Substitutions in a nanobody modelled against a tick BACK domain-containing protein

The target was a BACK domain-containing protein from Ixodidae, possibly a single domain of it: MHGVLVENVAMLYAAAIKFEAKDLEEFCFRFAMNHLTAVVQTDAFHKLEESAVKSFITKAAVYGAFKY

The starting binder was a 125-residue nanobody: QVQLQESGGGLVQAGGSLRLSCAASGGTSSIYFMGWFRQAPGKEREFVAASLVGYGGPYYADSVRGRFTISRDNAKNTVYLEMNSLKPEDTAVYYCAALTSDSYGSYDLEELFFWGQGTQVTVSS

Computed backbone of the complex, before any changes:
């Protein structure tokens, strides 16, 4: 159950951006940050288009992932 | 492969209500996302509402929040969209969408979802 979303959340995040689903986008981002090591190793994350990767990194910087 | 069948569309006067249904069938046990999108003539398909199993929500587009309610009957693999206070700008074909464990291999975001055939909702003033 968590594993299915871990495997897929990166693509769901990209879809939420494309379709302007703001609350869903925020949920996907927070979920990914809470499971970051696993999420960045998934096929879904590796298949993200460049704009979605840039969006994710930008949000992660604001979230504080890079402050430490 | 999952198949989605929508029902409940129709013609309604502004201020009225409709309830859409979407039933999933066809040999998958791992539907973790069900939701609704809509497409008006000449416009891009847009998000309306979504339900995730066990992950909080529901989630709504700003244009429908407070007027539409998504709900889910997991025993029937069915999602509903209760649409209240309908406006002419809600006129569109409404598509049911689902994600399963088989979906995560797609690079094309529209191909990521399994889609129903759509149901027309027309709101007259």
């Amino acid at each position: 159950m968590h594993g299915v979303l871990v495997e897929n959340v990166a693509m769901l995040y990209a879809a939420a951006i494309k379709f302007e689903a703001k609350d869903l986008e925020e949920f996907c981002f927070r979920f990914a940050m809470n499971h970051l090591t696993a999420v960045v190793q998934t096929d879904a994350f590796h298949k993200l288009e460049e704009s979605a990767v840039k969006s994710f990194i930008t949000k992660a910087a604001v979230y504080g992932a890079f402050k430490y | 492969q999952v198949q989605l069948q929508e029902s409940g569309g129709g013609l309604v006067q502004a201020g009225g209500s409709l309830r859409l249904s979407c039933a999933a069938s066809g040999g998958t046990s791992s539907i973790y996302f069900m939701g609704w999108f809509r497409q008006a003539p000449g416009k891009e398909r847009e998000f309306v509402a979504a339900s995730l199993v066990g992950y909080g929500g529901p989630y709504y587009a700003d244009s429908v929040r407070g007027r539409f309610t998504i709900s889910r009957d997991n025993a029937k693999n069915t999602v509903y969209l209760e649409m209240n206070s309908l406006k002419p700008e809600d006129t569109a074909v409404y598509y049911c969408a689902a994600l399963t464990s088989d979906s995560y291999g797609s690079y094309d975001l529209e191909e990521l979802f399994f889609w129903g055939q759509g149901t027309q909702v027309t709101v007259s003033s």

The site was a mostly helical surface of the target, where the nonpolar Val4, Leu5, Met11, Leu12, Ala14, Ala15, Phe19, Leu24, Phe27 and Phe31 lay among polar residues such as Asn8, Lys18, Asp23 and Lys47. The nanobody met it with all three CDR loops and part of its framework. Residues are numbered sequentially along each chain, without an antibody numbering scheme.

All structures and outcomes here were computed, and none was confirmed by experiment. Each mutant was compared with the parent sequence, meaning the best design up to that point.

The first mutant, Y32N with Y104N, was strongly disfavored by the calculation. Tyr32 in CDR1 had rested on target Val4, Leu5 and Asn8, while Tyr104 in CDR3 had touched target Glu7 and Asn8, with a backbone hydrogen bond to the latter. The mutant could not be placed reliably, perhaps because two small amides could not cover the same surface as two rings.

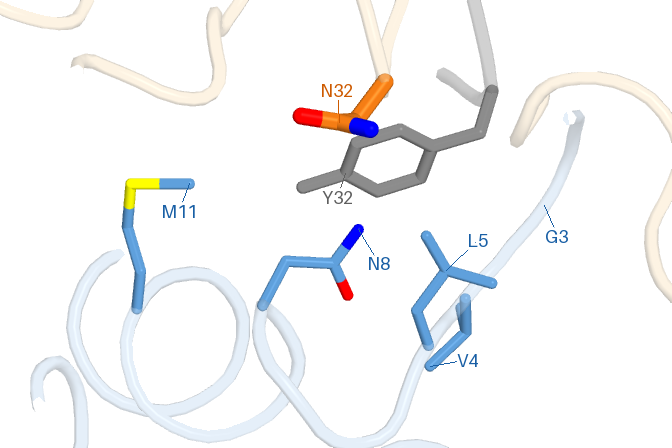
Y32N beside target Val4, Leu5, Asn8 and Met11, with the old side chain gray, the new one orange and target residues blue. These views use one predicted model apiece and draw its polar contacts as dashes; the text counts only contacts that most of the models share.

V53W, in CDR2, was strongly disfavored. Val53 had made no lasting contact with the target, yet the tryptophan left the binding mode uncertain. The contacts did not explain this.

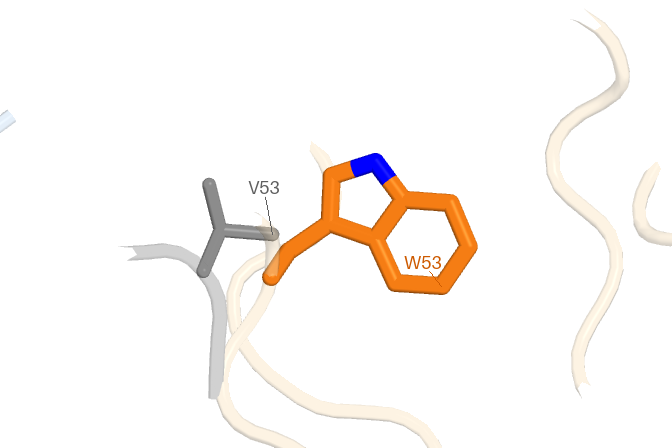
V53W overlaid on the parent pose, with no target residue near enough to draw.

The calculation disfavored the CDR3 pair L112A and F113S. Leu112 had lain against target Met11 and Phe113 against target Ala15, and no dependable arrangement emerged without them. Shortening both probably uncovered this nonpolar stretch of helix.

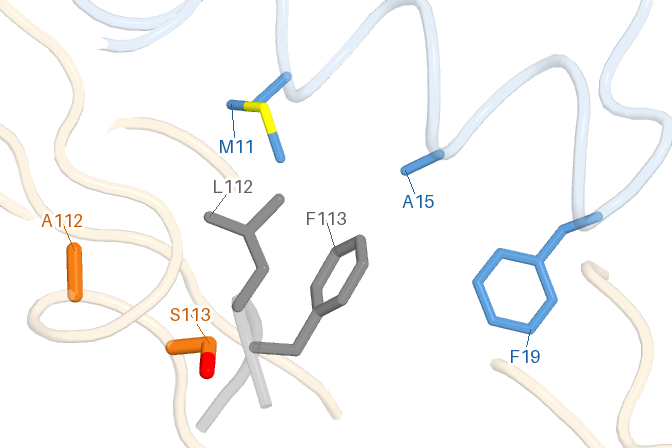
L112A and F113S overlaid on the parent pose, near target Met11, Ala15 and Phe19.

Y55D with Y104S was heavily disfavored. Tyr55 in CDR2 had spanned target His2, Leu5, Phe27 and Phe31, a largely hydrophobic pocket where a carboxylate would be costly to bury. The Tyr104 ring was removed too, so the lack of a well-defined complex could not be assigned to either substitution.

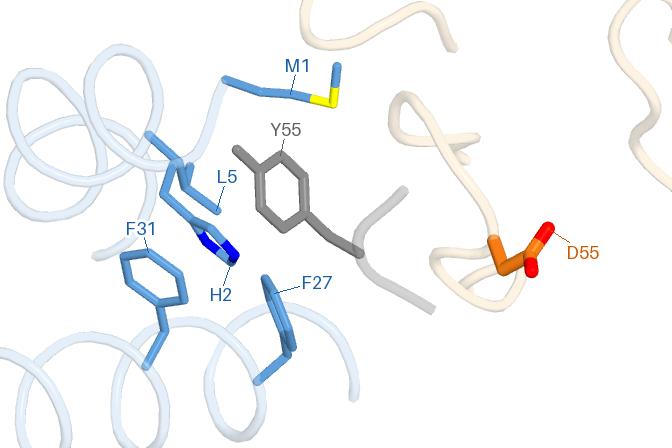
Y55D overlaid on the parent pose, near target His2, Leu5, Phe27 and Phe31.

Combining F33R and Y59V gave a strongly disfavored mutant. Phe33 in CDR1 had contacted target Leu12, and Tyr59 in CDR2 had covered target Asp23, Leu24 and Phe27. The model found no convincing placement. A charge beside leucine and a side chain too short to replace the ring were both plausible causes.

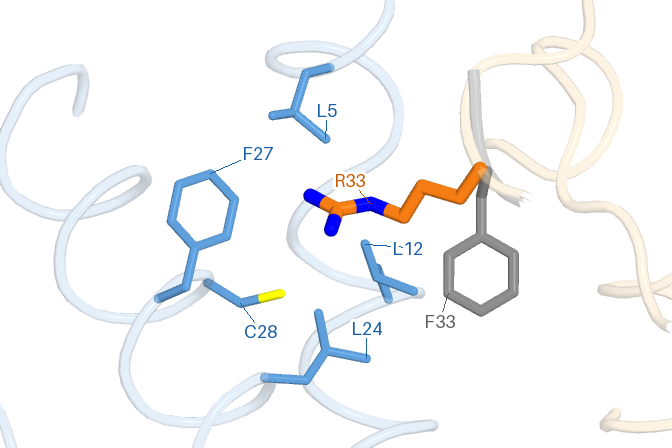
F33R overlaid on the parent pose, near target Leu5, Leu12, Leu24 and Phe27.

Y104N with L112F was also strongly disfavored. The substitutions shrank the side chain beside target Glu7 and Asn8 and enlarged the one on target Met11. With the resulting pose uncertain, their effects could not be separated.

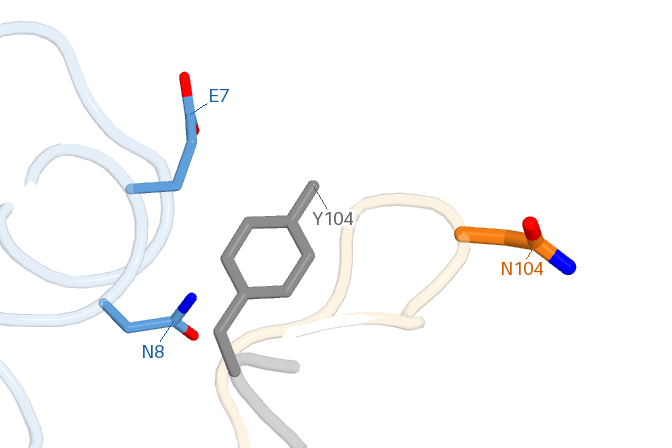
Y104N overlaid on the parent pose, beside target Glu7 and Asn8.

Y104R alone was strongly disfavored by the calculation. Arginine might have paired with target Glu7, but no reliable complex formed. Together with the asparagine and serine mutants, this suggested that the starting pose relied on the tyrosine ring lying against target Glu7 and Asn8.

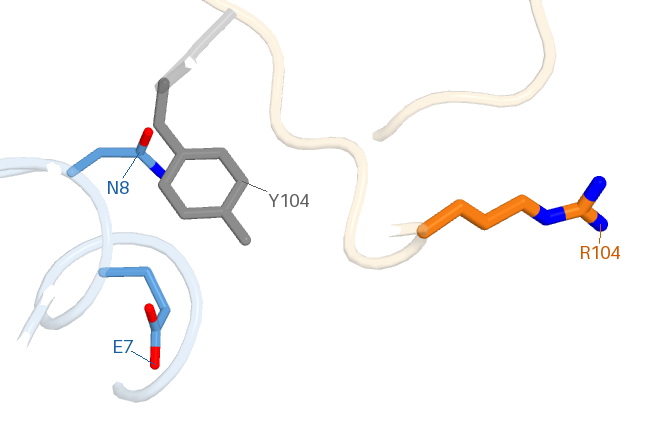
Y104R overlaid on the parent pose, beside target Glu7 and Asn8.

The calculation was essentially indifferent to E110M in CDR3. Glu110 had only grazed target Lys18 and Phe19, and methionine made no persistent contact, as expected of a peripheral position. A salt bridge appeared between binder Asp62 and target Lys22, but the parent sequence was retained.

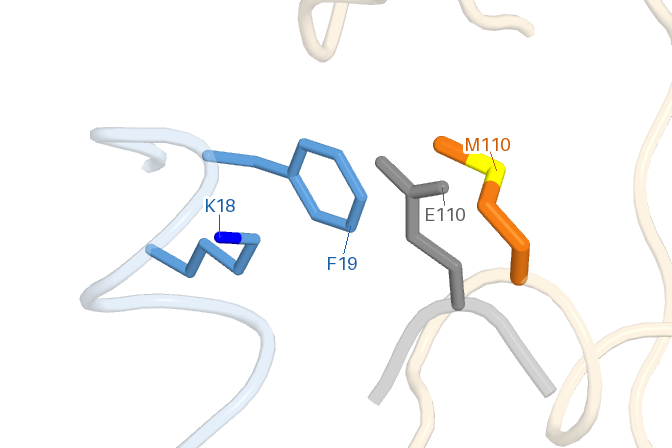
E110M near target Lys18 and Phe19.

V53W together with Y107W was favored. Trp53 reached target Met1, Trp107 in CDR3 kept the tyrosine's contact with target Lys47, and binder Leu52 gained target Leu24. A broad indole can lie along methionine or the aliphatic part of lysine, which may have helped. Since V53W alone had been strongly disfavored, its effect apparently depended on position 107, although Y107W was never tested alone. Both entered the parent sequence.

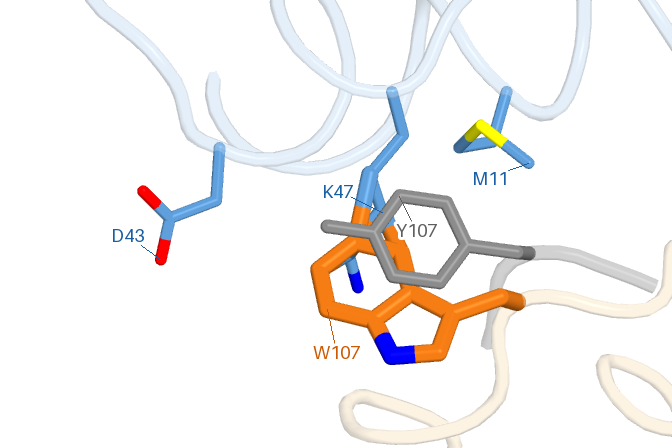
Y107W near target Met11, Asp43 and Lys47.

Y59G with L109N was strongly disfavored. The pair removed the ring over target Asp23, Leu24 and Phe27 and put an amide where Leu109, in CDR3, had met target Ala14, Ala15 and Lys18. The nanobody had no settled position, plausibly because two separate patches lost their nonpolar cover.

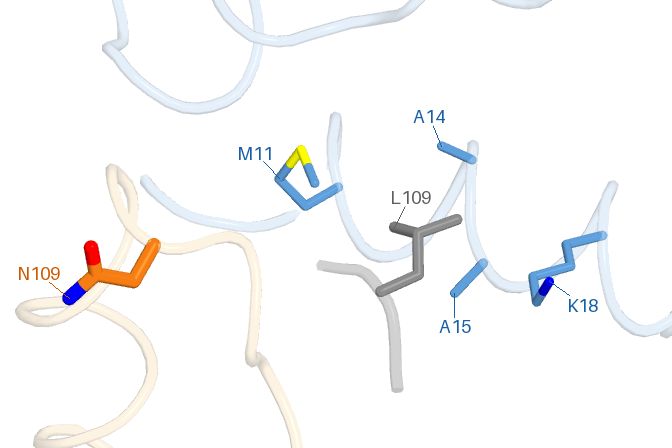
L109N overlaid on the parent pose, near target Met11, Ala14, Ala15 and Lys18.

On its own, L112F was strongly disfavored by the calculation. Leucine had sat on target Met11, and the phenylalanine mutant gave no trustworthy pose. Aromatic rings generally suit methionine, so the difficulty may have been room for the ring in this particular parent sequence.

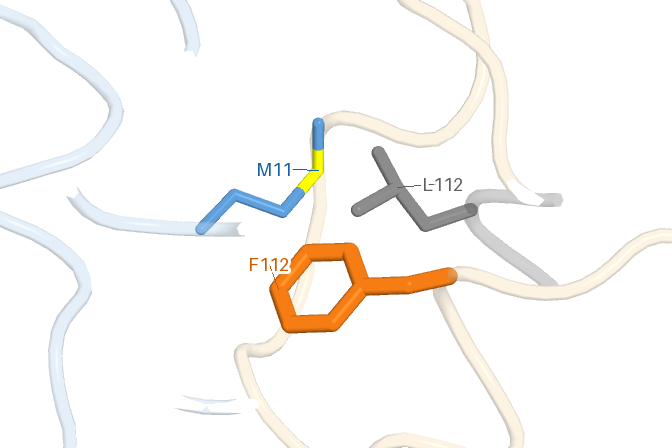
L112F beside target Met11.

The calculation favored Y59F. Phenylalanine kept the contacts with target Asp23, Leu24 and Phe27, suggesting that the ring mattered and the hydroxyl was dispensable. Binder Tyr55 gained target Val4 and a hydrogen bond to the backbone of target Leu5, while binder Leu52 lost target Leu24. Phe59 was carried forward.

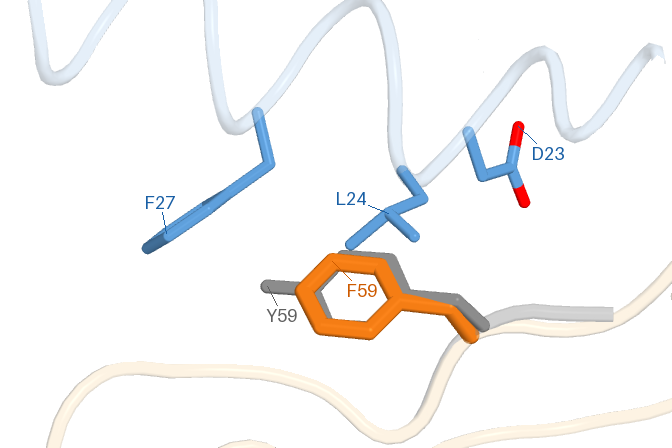
Y59F against target Asp23, Leu24 and Phe27.

W107E with L112F was favored. Trp107 had by then been touching target Met11, Ala44 and Lys47, and glutamate gave these up to sit near the like charge of target Glu49, hardly an advantage in itself. Phe112, however, covered both target Met11 and Leu12. Binder Leu52 added target Leu5 and Leu24, and framework Phe47 added target Phe19, while binder Tyr32 lost target Leu5. Removing the indole from beside target Met11 may have made room for the phenylalanine, which would fit the earlier result for L112F. The pair joined the parent sequence.

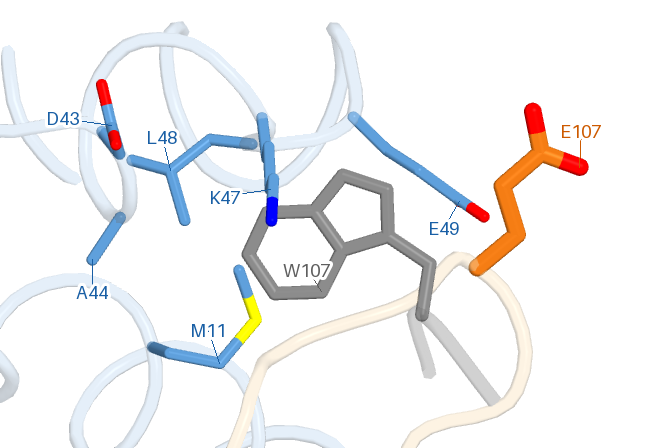
W107E near target Met11, Ala44, Lys47 and Glu49.

Y32F with L109S was disfavored. Phe32 preserved the contacts with target Val4 and Asn8, whereas Ser109 touched only target Ala15 in place of the leucine's Met11, Ala14 and Lys18. Binder Leu52 also lost target Leu5 and Leu24, although framework Arg45 and Trp115 gained target Phe19. The serine seemed the likelier cause, but it was not isolated.

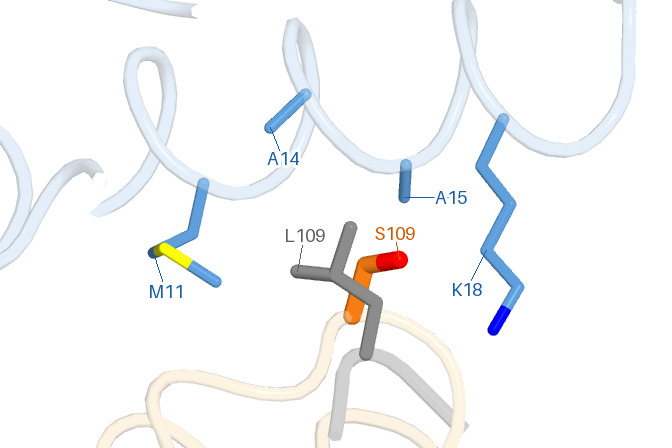
L109S near target Met11, Ala14, Ala15 and Lys18.

The calculation disfavored S101D with F112L, both in CDR3. Ser101 had only brushed target Val4, and aspartate formed a hydrogen bond to target His2. Leu112 kept target Met11 but fell short of Leu12, while binder Leu52 lost target Leu5 and Leu24 and binder Leu109 lost target Met11. The hydrogen bond, and a new contact between binder Glu110 and target Lys18, apparently did not offset the thinner hydrophobic packing.

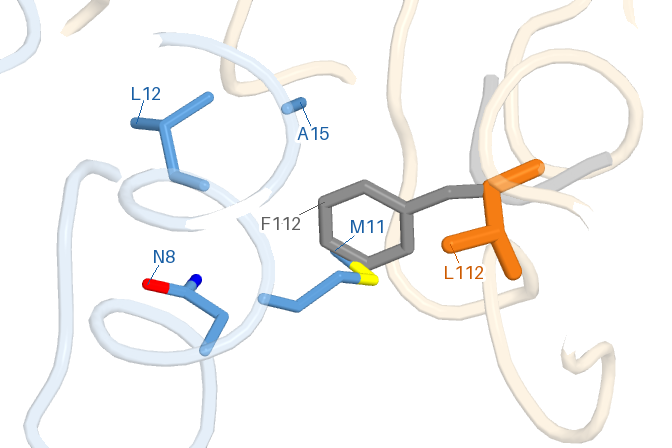
F112L near target Asn8, Met11, Leu12 and Ala15.

L52F with E107H was strongly disfavored. In CDR2, Phe52 retained target Leu12, Leu24 and Phe27 but lost Leu5, and binder Tyr55 lost target Val4. His107 removed the like-charge pairing yet only skimmed target Lys47 and Glu49. A rigid ring may have fitted the hydrophobic center less well than leucine, but with other contacts both gained and lost, the size of the effect remained unexplained.

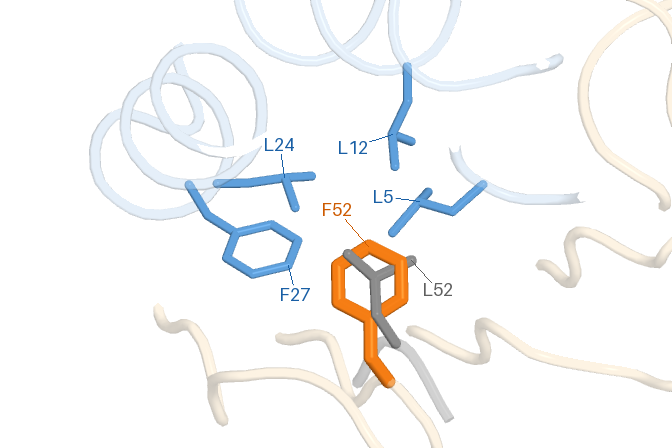
L52F among target Leu5, Leu12, Leu24 and Phe27.

F113D was strongly disfavored by the calculation. Phe113 had covered target Ala15, and aspartate held no stable contact. Binder Leu52 lost target Leu5 and Leu24 and binder Tyr55 lost target Val4, while new contacts arose at binder Leu99, Ser101 and Tyr104. A short, charged side chain probably could not cover this nonpolar spot, letting the interface shift.

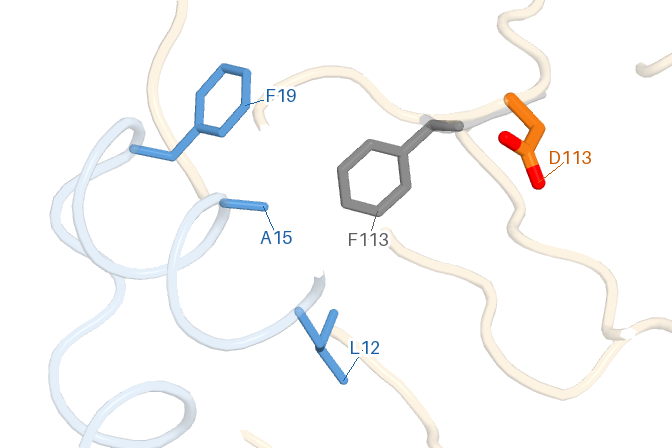
F113D near target Leu12, Ala15 and Phe19.

The best design overall came from the W107E and L112F mutant and differed from the start by V53W, Y59F, Y107E and L112F. The calculation strongly favored it over the starting nanobody and modelled its interface with confidence.

Its sequence was: QVQLQESGGGLVQAGGSLRLSCAASGGTSSIYFMGWFRQAPGKEREFVAASLWGYGGPFYADSVRGRFTISRDNAKNTVYLEMNSLKPEDTAVYYCAALTSDSYGSEDLEEFFFWGQGTQVTVSS

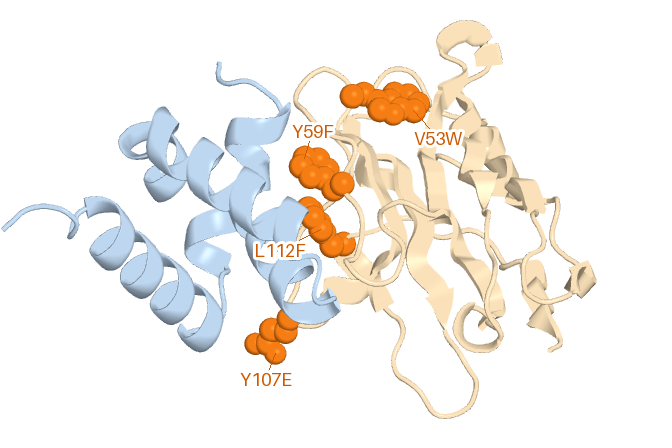
The final complex, with the target pale blue, the binder pale orange and side chains differing from the start as orange spheres.

Overall, the predictions favored continuous nonpolar cover of the target helices. One patch took binder Leu52 on target Leu5, Leu12, Leu24 and Phe27, flanked by aromatic rings at binder positions 32, 33, 55 and 59, with phenylalanine preferred to tyrosine at 59. The other took binder Leu109, Phe112 and Phe113 along target Met11 to Lys18. Framework Phe37 and Phe47 covered target Phe19, and binder Arg65 paired with target Asp23, though these were never varied.

The predictions argued against small or charged side chains on those patches, most directly at binder position 113, since most other evidence came from paired substitutions. They also argued against replacing binder Tyr104, although it was not among the final steady contacts. Binder position 110 tolerated a change, and charge was accommodated at the edge position 107. Added bulk depended on context: Trp53 was favored only when introduced with Trp107, and Phe112 only when Trp107 gave way to glutamate.